Scientist: Which surface of ribosome-binding factor A from Malacoplasma penetrans does this antibody Fv cover?

The target: MKHMSNVKIERYESIIKDLISHAITTLVYDDLIKQATVHYVTLSKDKSIAKVYISCYDKTIIDKILKKINGASGFFRTILAKNLNLRKAPAIVFLNDESIDKIDEINSLLEQIKGK

The starting heavy and light chains: VH: QVQLVESGGGVVRPGRSLRLSCAASGFTFSDYYMNWVRQAPGKGLEWVAYINSDGSKKYYRDSVKGRFTISRDDSKNTLYLQMNSLRTEDTAVYYCARDGTVEDDGIDLLAGLDVWGLGTTVTVSS VL: DIVMTQSPLSLSVTPGEPASISCRSSQSYGRIDINLSVDWYLQKPGHSPQLLIYLDSNRASGVPDRFSGSGSGTEYTLKISRVEAEDVGVYYCMQRDLGYSTFGQGTKLEIK

The two are predicted to dock like this:
């Protein structure tokens, strides 16, 4: 009963993740943006905002990727609008998935401690 | 000005090989993704293969996978299609086609096959 | 496999009248059918194909504004508001997904 709205949100989050990942692979020419990997999406309760968490292997370029891909949020919103059965597609914000960076920092610190 | 010219078509027996070439001019070839599209006599268009700008990604229709190889030589502005183990159903006019690009909201997008050659004819018959 | 199904396969139109061609995909991503982009092409008799519409609804350079594309989900439409004699030929939709491309089977347009 009260969990049906959470299941629907999680379904949309999964669909949005797939749509954005496939759009980058299929339609985007830009070599910088193509280095991004979409990890997960969180959708606001009213479905007005989708936060798209990305990473890339080369940590030195993540800020450049974020600037460029957020500048193109309108294109990605159009992809959502044409493929989601919603009255209005959510606004899209791309964010760094810092959890991977934090794990790398911890592992590096642990290696330094063990090597002493 | 912008031009694609295919060559290397001919008549061959089943099981043989043929290499198609596509000479590009009037644009910076290395900036573009490229395609091969074929059309059997009296039939519709059929996409065959696609290669990205640096050649690191190649995609093929299932019926030619393992037999055909798309490649590019940017120093010669030339696209290639190596066709091995040819079958009668490979008989077609083969077109070279450029993937166009468009800028939208600060990113470049693939925007359809905007330049086509005149085609080269491949006939596979006993 | 992705299949693009065009309807109708043949169309005969009086000059000045509208025409409409539809294209439906059978592709599926996980639990939904989607199209990321649909292009439309015209092949005039004896010629190579030419791009009419890209990214669903954008006219290619030099294409008259009587041509329009639209659609969403798995259903896409090319409309010609007033057919002219120069519009004769075979129309193809094309979709891409993950590097793959698929043409519809074509719609032949003739003048009555």
């Amino acid at each position: 009963m009260k969990h049906m709205s959470n299941v629907k949100i999680e379904r949309y989050e999964s669909i949005i993740k797939d749509l954005i990942s496939h759009a980058i692979t299929t339609l985007v020419y830009d070599d910088l943006i193509k280095q991004a990997t979409v990890h997960y999406v969180t959708l606001s309760k009213d479905k007005s905002i989708a936060k798209v968490y990305i990473s890339c292997y080369d940590k030195t370029i993540i800020d450049k990727i974020l600037k460029k891909i957020n500048g193109a949020s309108g294109f990605f919103r159009t992809i959502l609008a044409k493929n989601l059965n919603l009255r209005k597609a959510p606004a899209i914000v791309f964010l760094n998935d810092e959890s991977i960076d934090k794990i790398d920092e911890i592992n590096s610190l642990l290696e330094q401690i063990k090597g002493k | 000005q912008v031009q694609l010219v295919e060559s290397g078509g001919g008549v061959v027996r089943p099981g043989r090989s043929l290499r198609l070439s596509c000479a590009a001019s009037g644009f910076t070839f290395s900036d573009y993704y490229m395609n091969w599209v074929r059309q059997a006599p009296g039939k519709g268009l059929e996409w065959v293969a696609y290669i990205n700008s640096d050649g690191s990604k190649k995609y093929y229709r299932d019926s030619v996978k393992g037999r055909f190889t798309i490649s590019r030589d940017d120093s010669k502005n030339t696209l290639y299609l190596q066709m091995n183990s040819l079958r009668t159903e490979d008989t077609a006019v083969y077109y070279c086609a450029r993937d166009g690009t468009v800028e939208d909201d600060g990113i470049d997008l693939l925007a359809g096959l905007d330049v086509w050659g005149l085609g080269t004819t491949v006939t596979v018959s006993s | 496999d992705i299949v693009m199904t065009q309807s109708p396969l043949s169309l005969s139109v009086t000059p000045g009248e509208p025409a409409s061609i539809s294209c439906r995909s059978s592709q599926s991503y996980g639990r939904i059918d989607i199209n990321l982009s649909v292009d439309w092409y015209l092949q005039k008799p004896g010629h190579s194909p030419q791009l009419l519409i890209y990214l669903d609804s954008n006219r290619a350079s030099g294409v008259p504004d009587r041509f329009s594309g639209s659609g969403s989900g798995t259903e896409y439409t090319l409309k010609i508001s007033r057919v002219e004699a120069e519009d004769v030929g075979v129309y193809y939709c094309m979709q891409r997904d993950l590097g793959y491309s698929t043409f519809g089977q074509g719609t032949k347009l003739e003048i009555k």

Colleague: A mostly helical face, plus a loop carrying Val28, Tyr29 and Asp30. Numbering runs sequentially along each chain. The structures and the effect of every change are computed, not measured.

Scientist: Does binding survive heavy L109I intact?

Colleague: No, it is predicted to weaken sharply. Leu109 in CDR-H3 rests against target Val28 and Phe75, and with isoleucine no reliable binding pose emerges. Branching next to the backbone may fit poorly here.

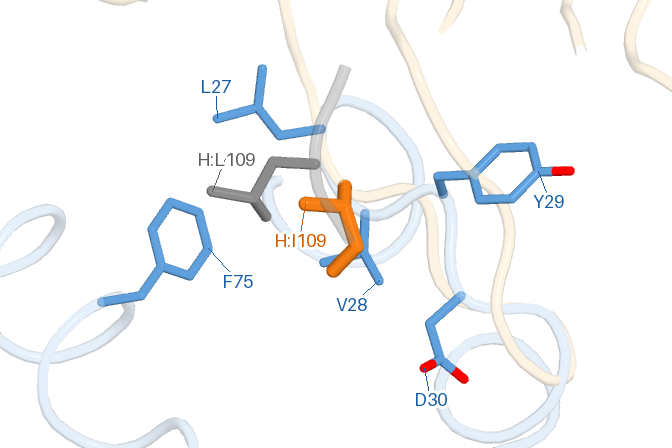
Heavy L109I superimposed on the earlier pose, with the old side chain gray, the new one orange, and target residues including Val28 and Phe75 blue. The close-ups each come from a single predicted structure, whose polar contacts are dashed; the text follows the consensus of the predictions, so the two can differ.

Scientist: Is the interaction likely to be reinforced by light R31D?

Colleague: Yes, likely reinforced. This CDR-L1 arginine hydrogen-bonds to target Ser14 but lies near target Arg11. Aspartate forms a salt bridge with Arg11 instead, probably turning repulsion into attraction. This becomes the working design.

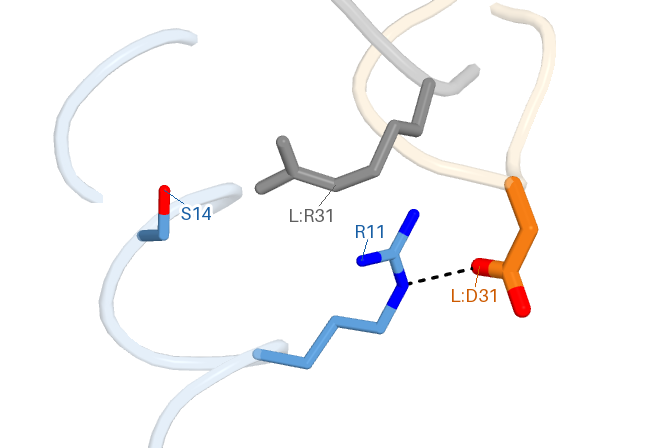
Light R31D beside target Arg11 and Ser14.

Scientist: Is light L98W affinity-enhancing, affinity-reducing or neutral?

Colleague: Strongly affinity-reducing, as modelled. Leu98 in CDR-L3 touches target His22 and hydrogen-bonds through its backbone to Thr26. Tryptophan keeps these contacts, reaches target Ser21 and Thr25, and hydrogen-bonds to His22. The added contacts don't explain the loss.

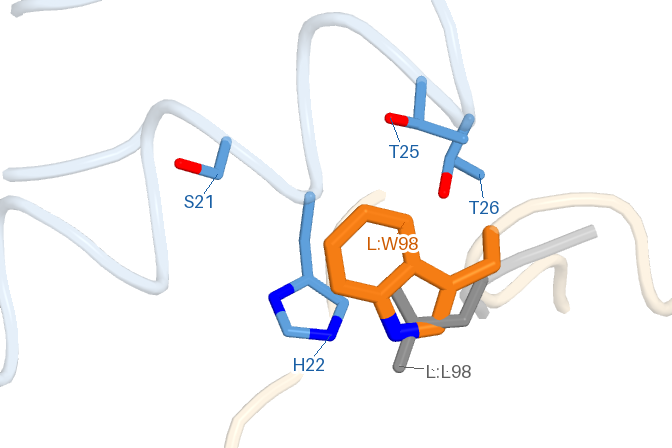
Light L98W with target Ser21, His22, Thr25 and Thr26.

Scientist: Does light R96T make it a weaker binder?

Colleague: Yes, much weaker in the prediction. Arg96 in CDR-L3 lies against target Thr26, and the threonine variant cannot be placed with confidence. The long side chain may be needed to reach the target or brace nearby loops.

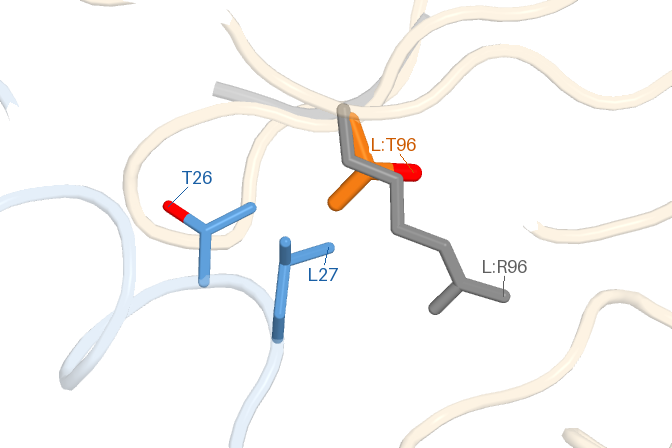
Light R96T overlaid on the earlier pose near target Thr26 and Leu27.

Scientist: Does binding hold up with heavy D105W?

Colleague: Yes, and it is predicted to improve. Asp105 in CDR-H3 touches target Ala72 and hydrogen-bonds to the Phe75 backbone. Tryptophan gives up that bond and spreads over Ala72, Gly74 and Phe75, where small and nonpolar residues plausibly suit a broad ring. The working design takes this change.

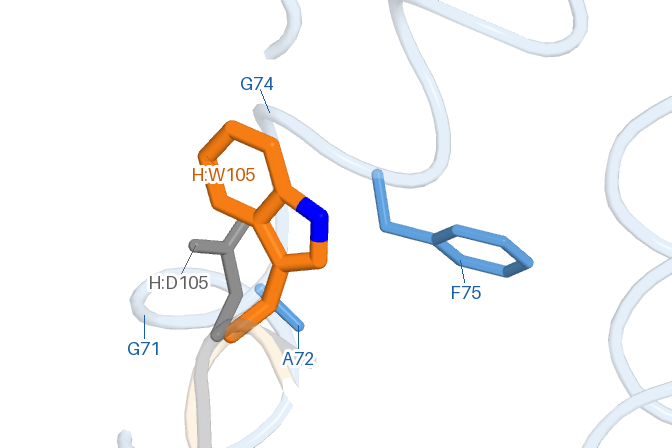
Heavy D105W with target Gly71, Ala72, Gly74 and Phe75.

Scientist: Is heavy D108I likely to reinforce the interaction?

Colleague: No, it likely undermines it severely. Asp108 in CDR-H3 contacts target Tyr29, and their backbones share a hydrogen bond. Isoleucine removes a like charge near target Asp31, yet no dependable pose results, so relieving that repulsion appears insufficient.

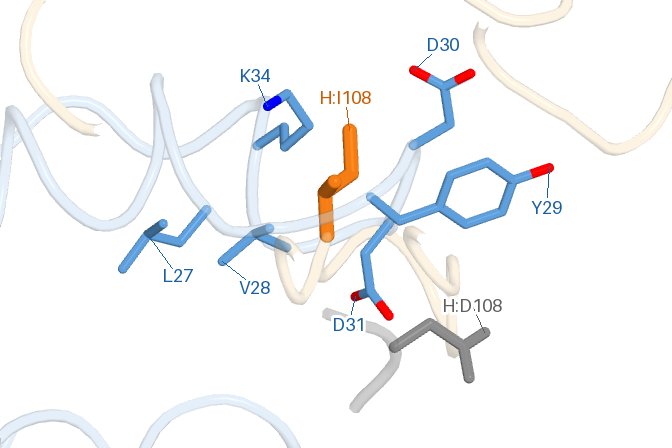
Heavy D108I placed on the earlier pose near target Tyr29, Asp30 and Asp31.

Scientist: How would you classify heavy T101E/light L36F?

Colleague: As strongly reducing predicted affinity. Heavy Thr101 touches target Tyr29, while light Leu36 nestles among target His22, Ala23, Thr26 and Leu27, its backbone bonded to Lys82. The variant has no convincing pose. The new charge or the larger ring could be responsible, but neither is isolated.

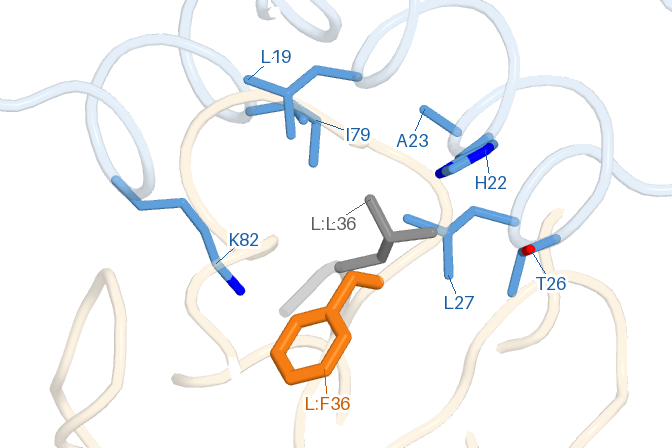
Light L36F on the earlier pose, amid target His22, Ala23, Thr26, Leu27 and Lys82.

Scientist: Does heavy D104G weaken the binder?

Colleague: Yes, computed binding is far weaker. Neither residue at this CDR-H3 position holds a steady target contact, but heavy Tyr33 and Ser53 lose their hydrogen bonds to target Asp30. Glycine may loosen the loop and disturb its neighbours.

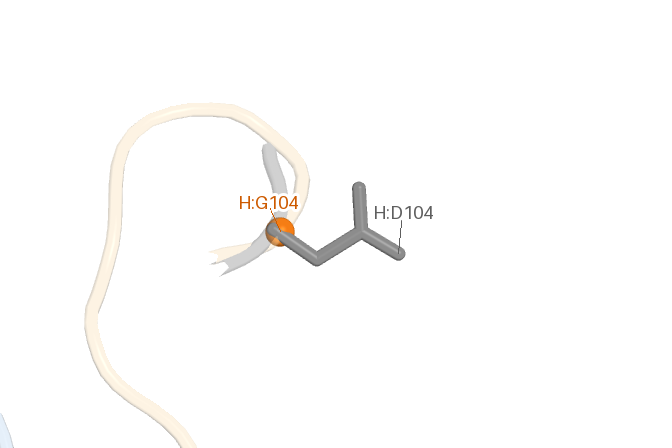
Heavy D104G, with no target residue near enough to draw.

Scientist: Does binding survive heavy L109I in the current working design?

Colleague: No, it is again expected to weaken greatly. Leucine still meets target Val28 and Phe75, and isoleucine again leaves the pose uncertain. The intervening changes seem not to relax this preference for shape.

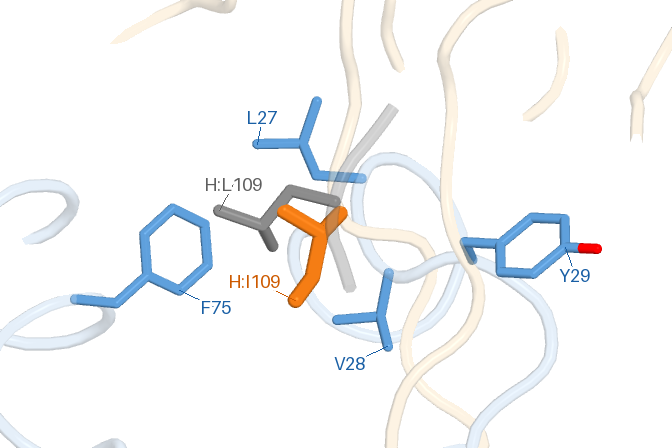
Heavy L109I superimposed on the earlier pose beside target Leu27, Val28, Tyr29 and Phe75.

Scientist: Would heavy I107Y reinforce the interaction?

Colleague: No, it is predicted to undermine it badly. Ile107 in CDR-H3 fits between target Ile33, Lys68 and Ala72, whereas tyrosine yields no trustworthy pose. That space may be too tight for the ring.

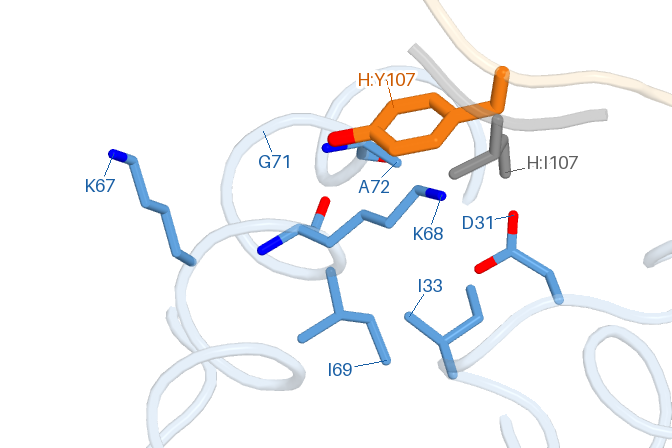
Heavy I107Y overlaid on the earlier pose near target Ile33, Lys68 and Ala72.

Scientist: Is light D31G/N35D enhancing, reducing or neutral for affinity?

Colleague: Reducing, by prediction. Glycine loses the salt bridge to target Arg11. Light residue 35 keeps its backbone hydrogen bond to target Asn83 but loses that to Lys82. Elsewhere, target Asp30 exchanges heavy Tyr33 and Ser53 for the heavy Asp108 backbone. The missing bridge may matter, but the changes aren't separated.

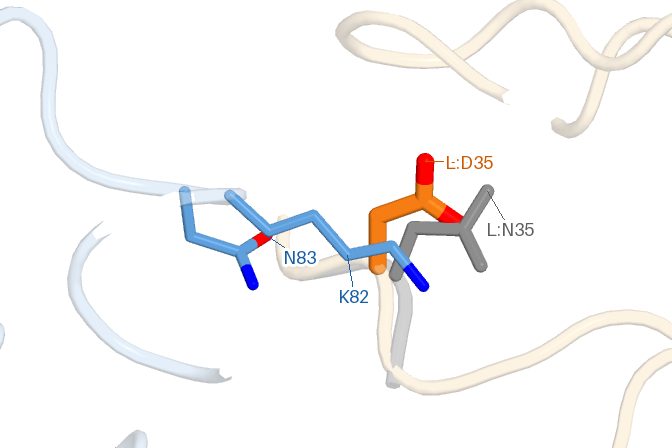
Light N35D beside target Lys82 and Asn83.

Scientist: Does heavy Y33F/light D31L give a weaker binder?

Colleague: Yes, a far weaker one in the model. Without its hydroxyl, heavy residue 33 in CDR-H1 still touches target Tyr29 but loses its hydrogen bonds to Asp30, as does heavy Ser53. Light Leu31 cannot form the bridge to target Arg11. Either change could contribute.

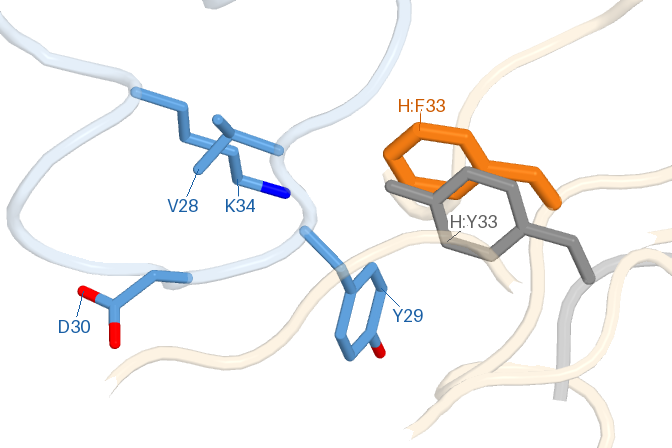
Heavy Y33F near target Tyr29 and Asp30.

Scientist: Does binding come through heavy D99F/D108I intact?

Colleague: Yes, and predicted binding improves, so both changes enter the working design. Heavy Ile108 keeps the packing and backbone bond with target Tyr29 and sheds the charge near target Asp31, although heavy Tyr33 and Ser53 release target Asp30. Since D108I alone fares badly, D99F makes the difference in this pairing. Heavy residue 99 has no steady target contact before or after, so phenylalanine may act by shaping CDR-H3.

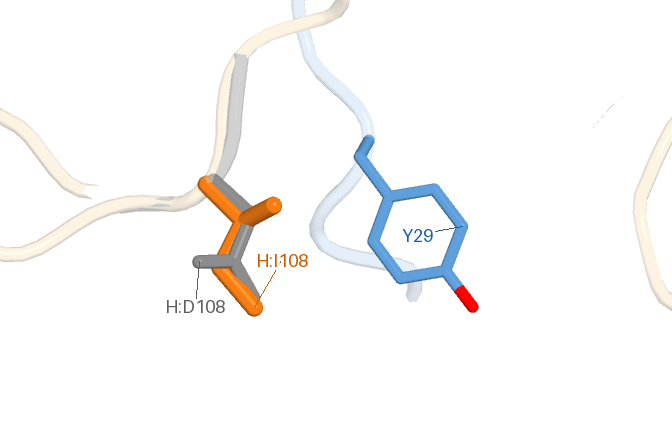
Heavy D108I beside target Tyr29.

Scientist: Is light L98D likely to strengthen the interaction?

Colleague: No, it likely leaves it about as it is, and leucine stays. Aspartate preserves the contact with target His22 and the backbone bond to Thr26. Heavy Tyr33 regains target Asp30 while light Ser37 and Leu55 lose target Leu27, shifts that may cancel.

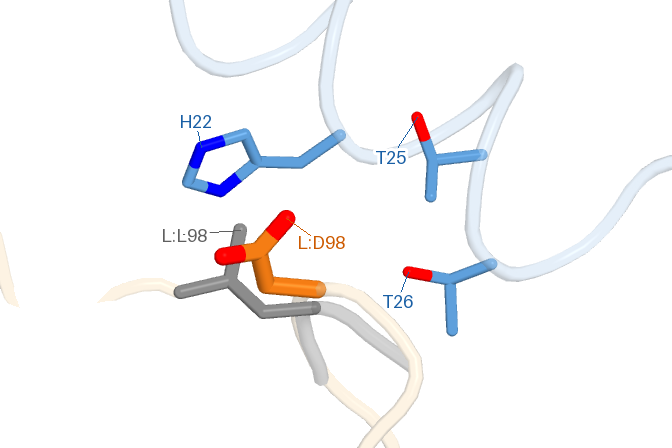
Light L98D with target His22, Thr25 and Thr26.

Scientist: How does heavy I108P classify?

Colleague: Affinity-reducing, as computed. Proline retains the packing and backbone bond with target Tyr29 and also touches Asp30, but heavy Leu110 no longer rests on target Leu27. The rigid ring may shift the adjoining loop.

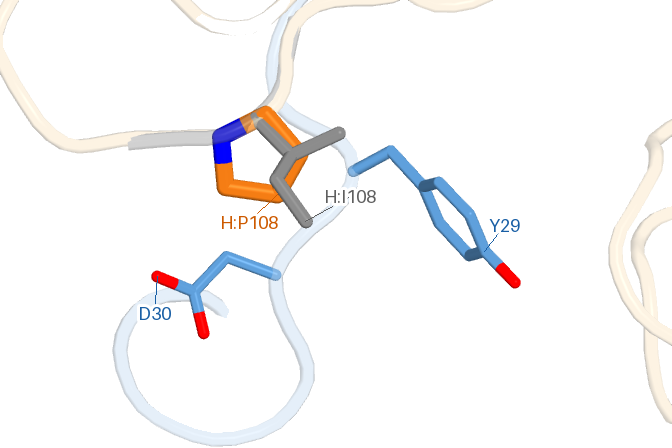
Heavy I108P with target Tyr29 and Asp30.

Scientist: Is the binder weaker with heavy L109Y?

Colleague: Yes, it is predicted to be much weaker. Tyrosine keeps leucine's contact with target Phe75 but loses Val28. Heavy Trp105 also leaves target Ala72, and heavy Ile107 trades target Lys68 for Phe75. The larger side chain seems to displace CDR-H3.

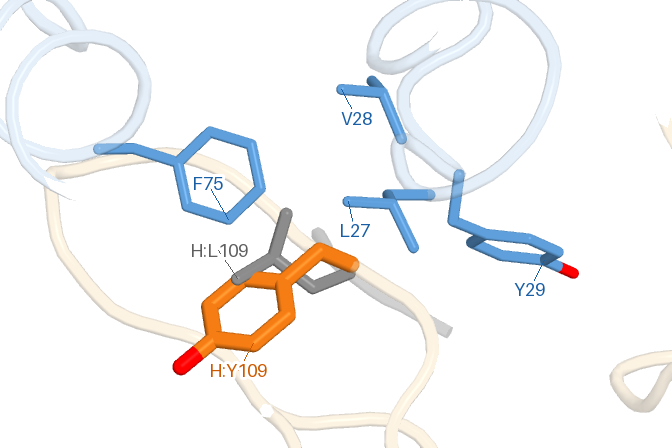
Heavy L109Y near target Val28 and Phe75.

Scientist: Does binding survive light L55I?

Colleague: Yes, essentially intact in the prediction. Leu55 in CDR-L2 touches target Leu27. With isoleucine, both this position and heavy Leu110 lose their packing there, suggesting some slack around Leu27. The change is not carried forward.

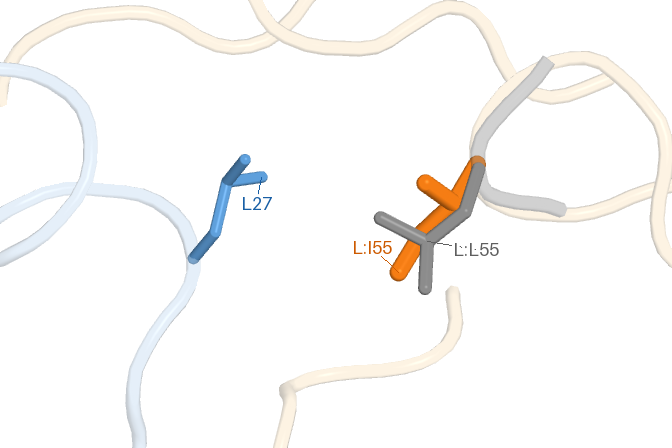
Light L55I beside target Leu27.

Scientist: Which design comes out best overall?

Colleague: The one with heavy D99F/D105W/D108I and light R31D. It is predicted to bind far better than the start, with a confidently modelled interface.

Its chains: VH: QVQLVESGGGVVRPGRSLRLSCAASGFTFSDYYMNWVRQAPGKGLEWVAYINSDGSKKYYRDSVKGRFTISRDDSKNTLYLQMNSLRTEDTAVYYCARFGTVEDWGIILLAGLDVWGLGTTVTVSS VL: DIVMTQSPLSLSVTPGEPASISCRSSQSYGDIDINLSVDWYLQKPGHSPQLLIYLDSNRASGVPDRFSGSGSGTEYTLKISRVEAEDVGVYYCMQRDLGYSTFGQGTKLEIK

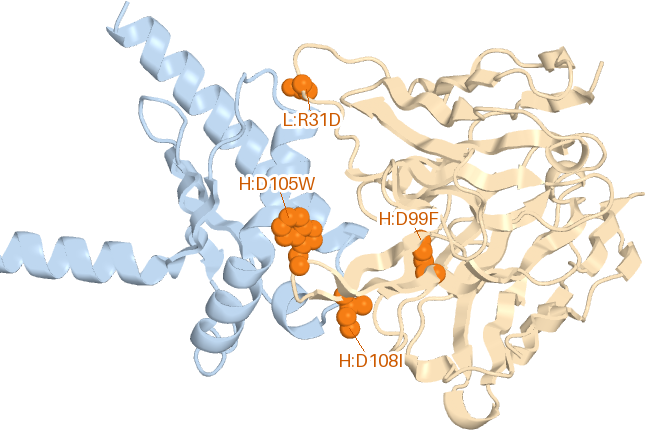
The whole final complex, with the target pale blue, the binder pale orange, and side chains that differ from the start as orange spheres.

Scientist: So what does this target want from a binder?

Colleague: The predictions favor a nonpolar CDR-H3 surface with closely matched shapes. Heavy Trp105 covers target Ala72, Gly74 and Phe75, heavy Ile107 sits by target Ile33, and heavy Leu109 meets target Val28 and Phe75. The backbones of heavy residues 108 and 110 bond to target Tyr29 and Leu27, with Ile108 favored only alongside heavy Phe99.

In the light chain, they favor aspartate over arginine at 31, near target Arg11, although that salt bridge is not a steady feature of the final model. Light Leu36 lies along the target's His22 helix, and light Asp56 pairs with target Lys82. Light 55 tolerates isoleucine, and light 98 aspartate.

They argue against tyrosine at heavy 107 or 109, isoleucine at heavy 109, proline at heavy 108 and tryptophan at light 98. They also favor keeping heavy Asp104 and light Arg96, since little direct contact does not make a residue safe to replace.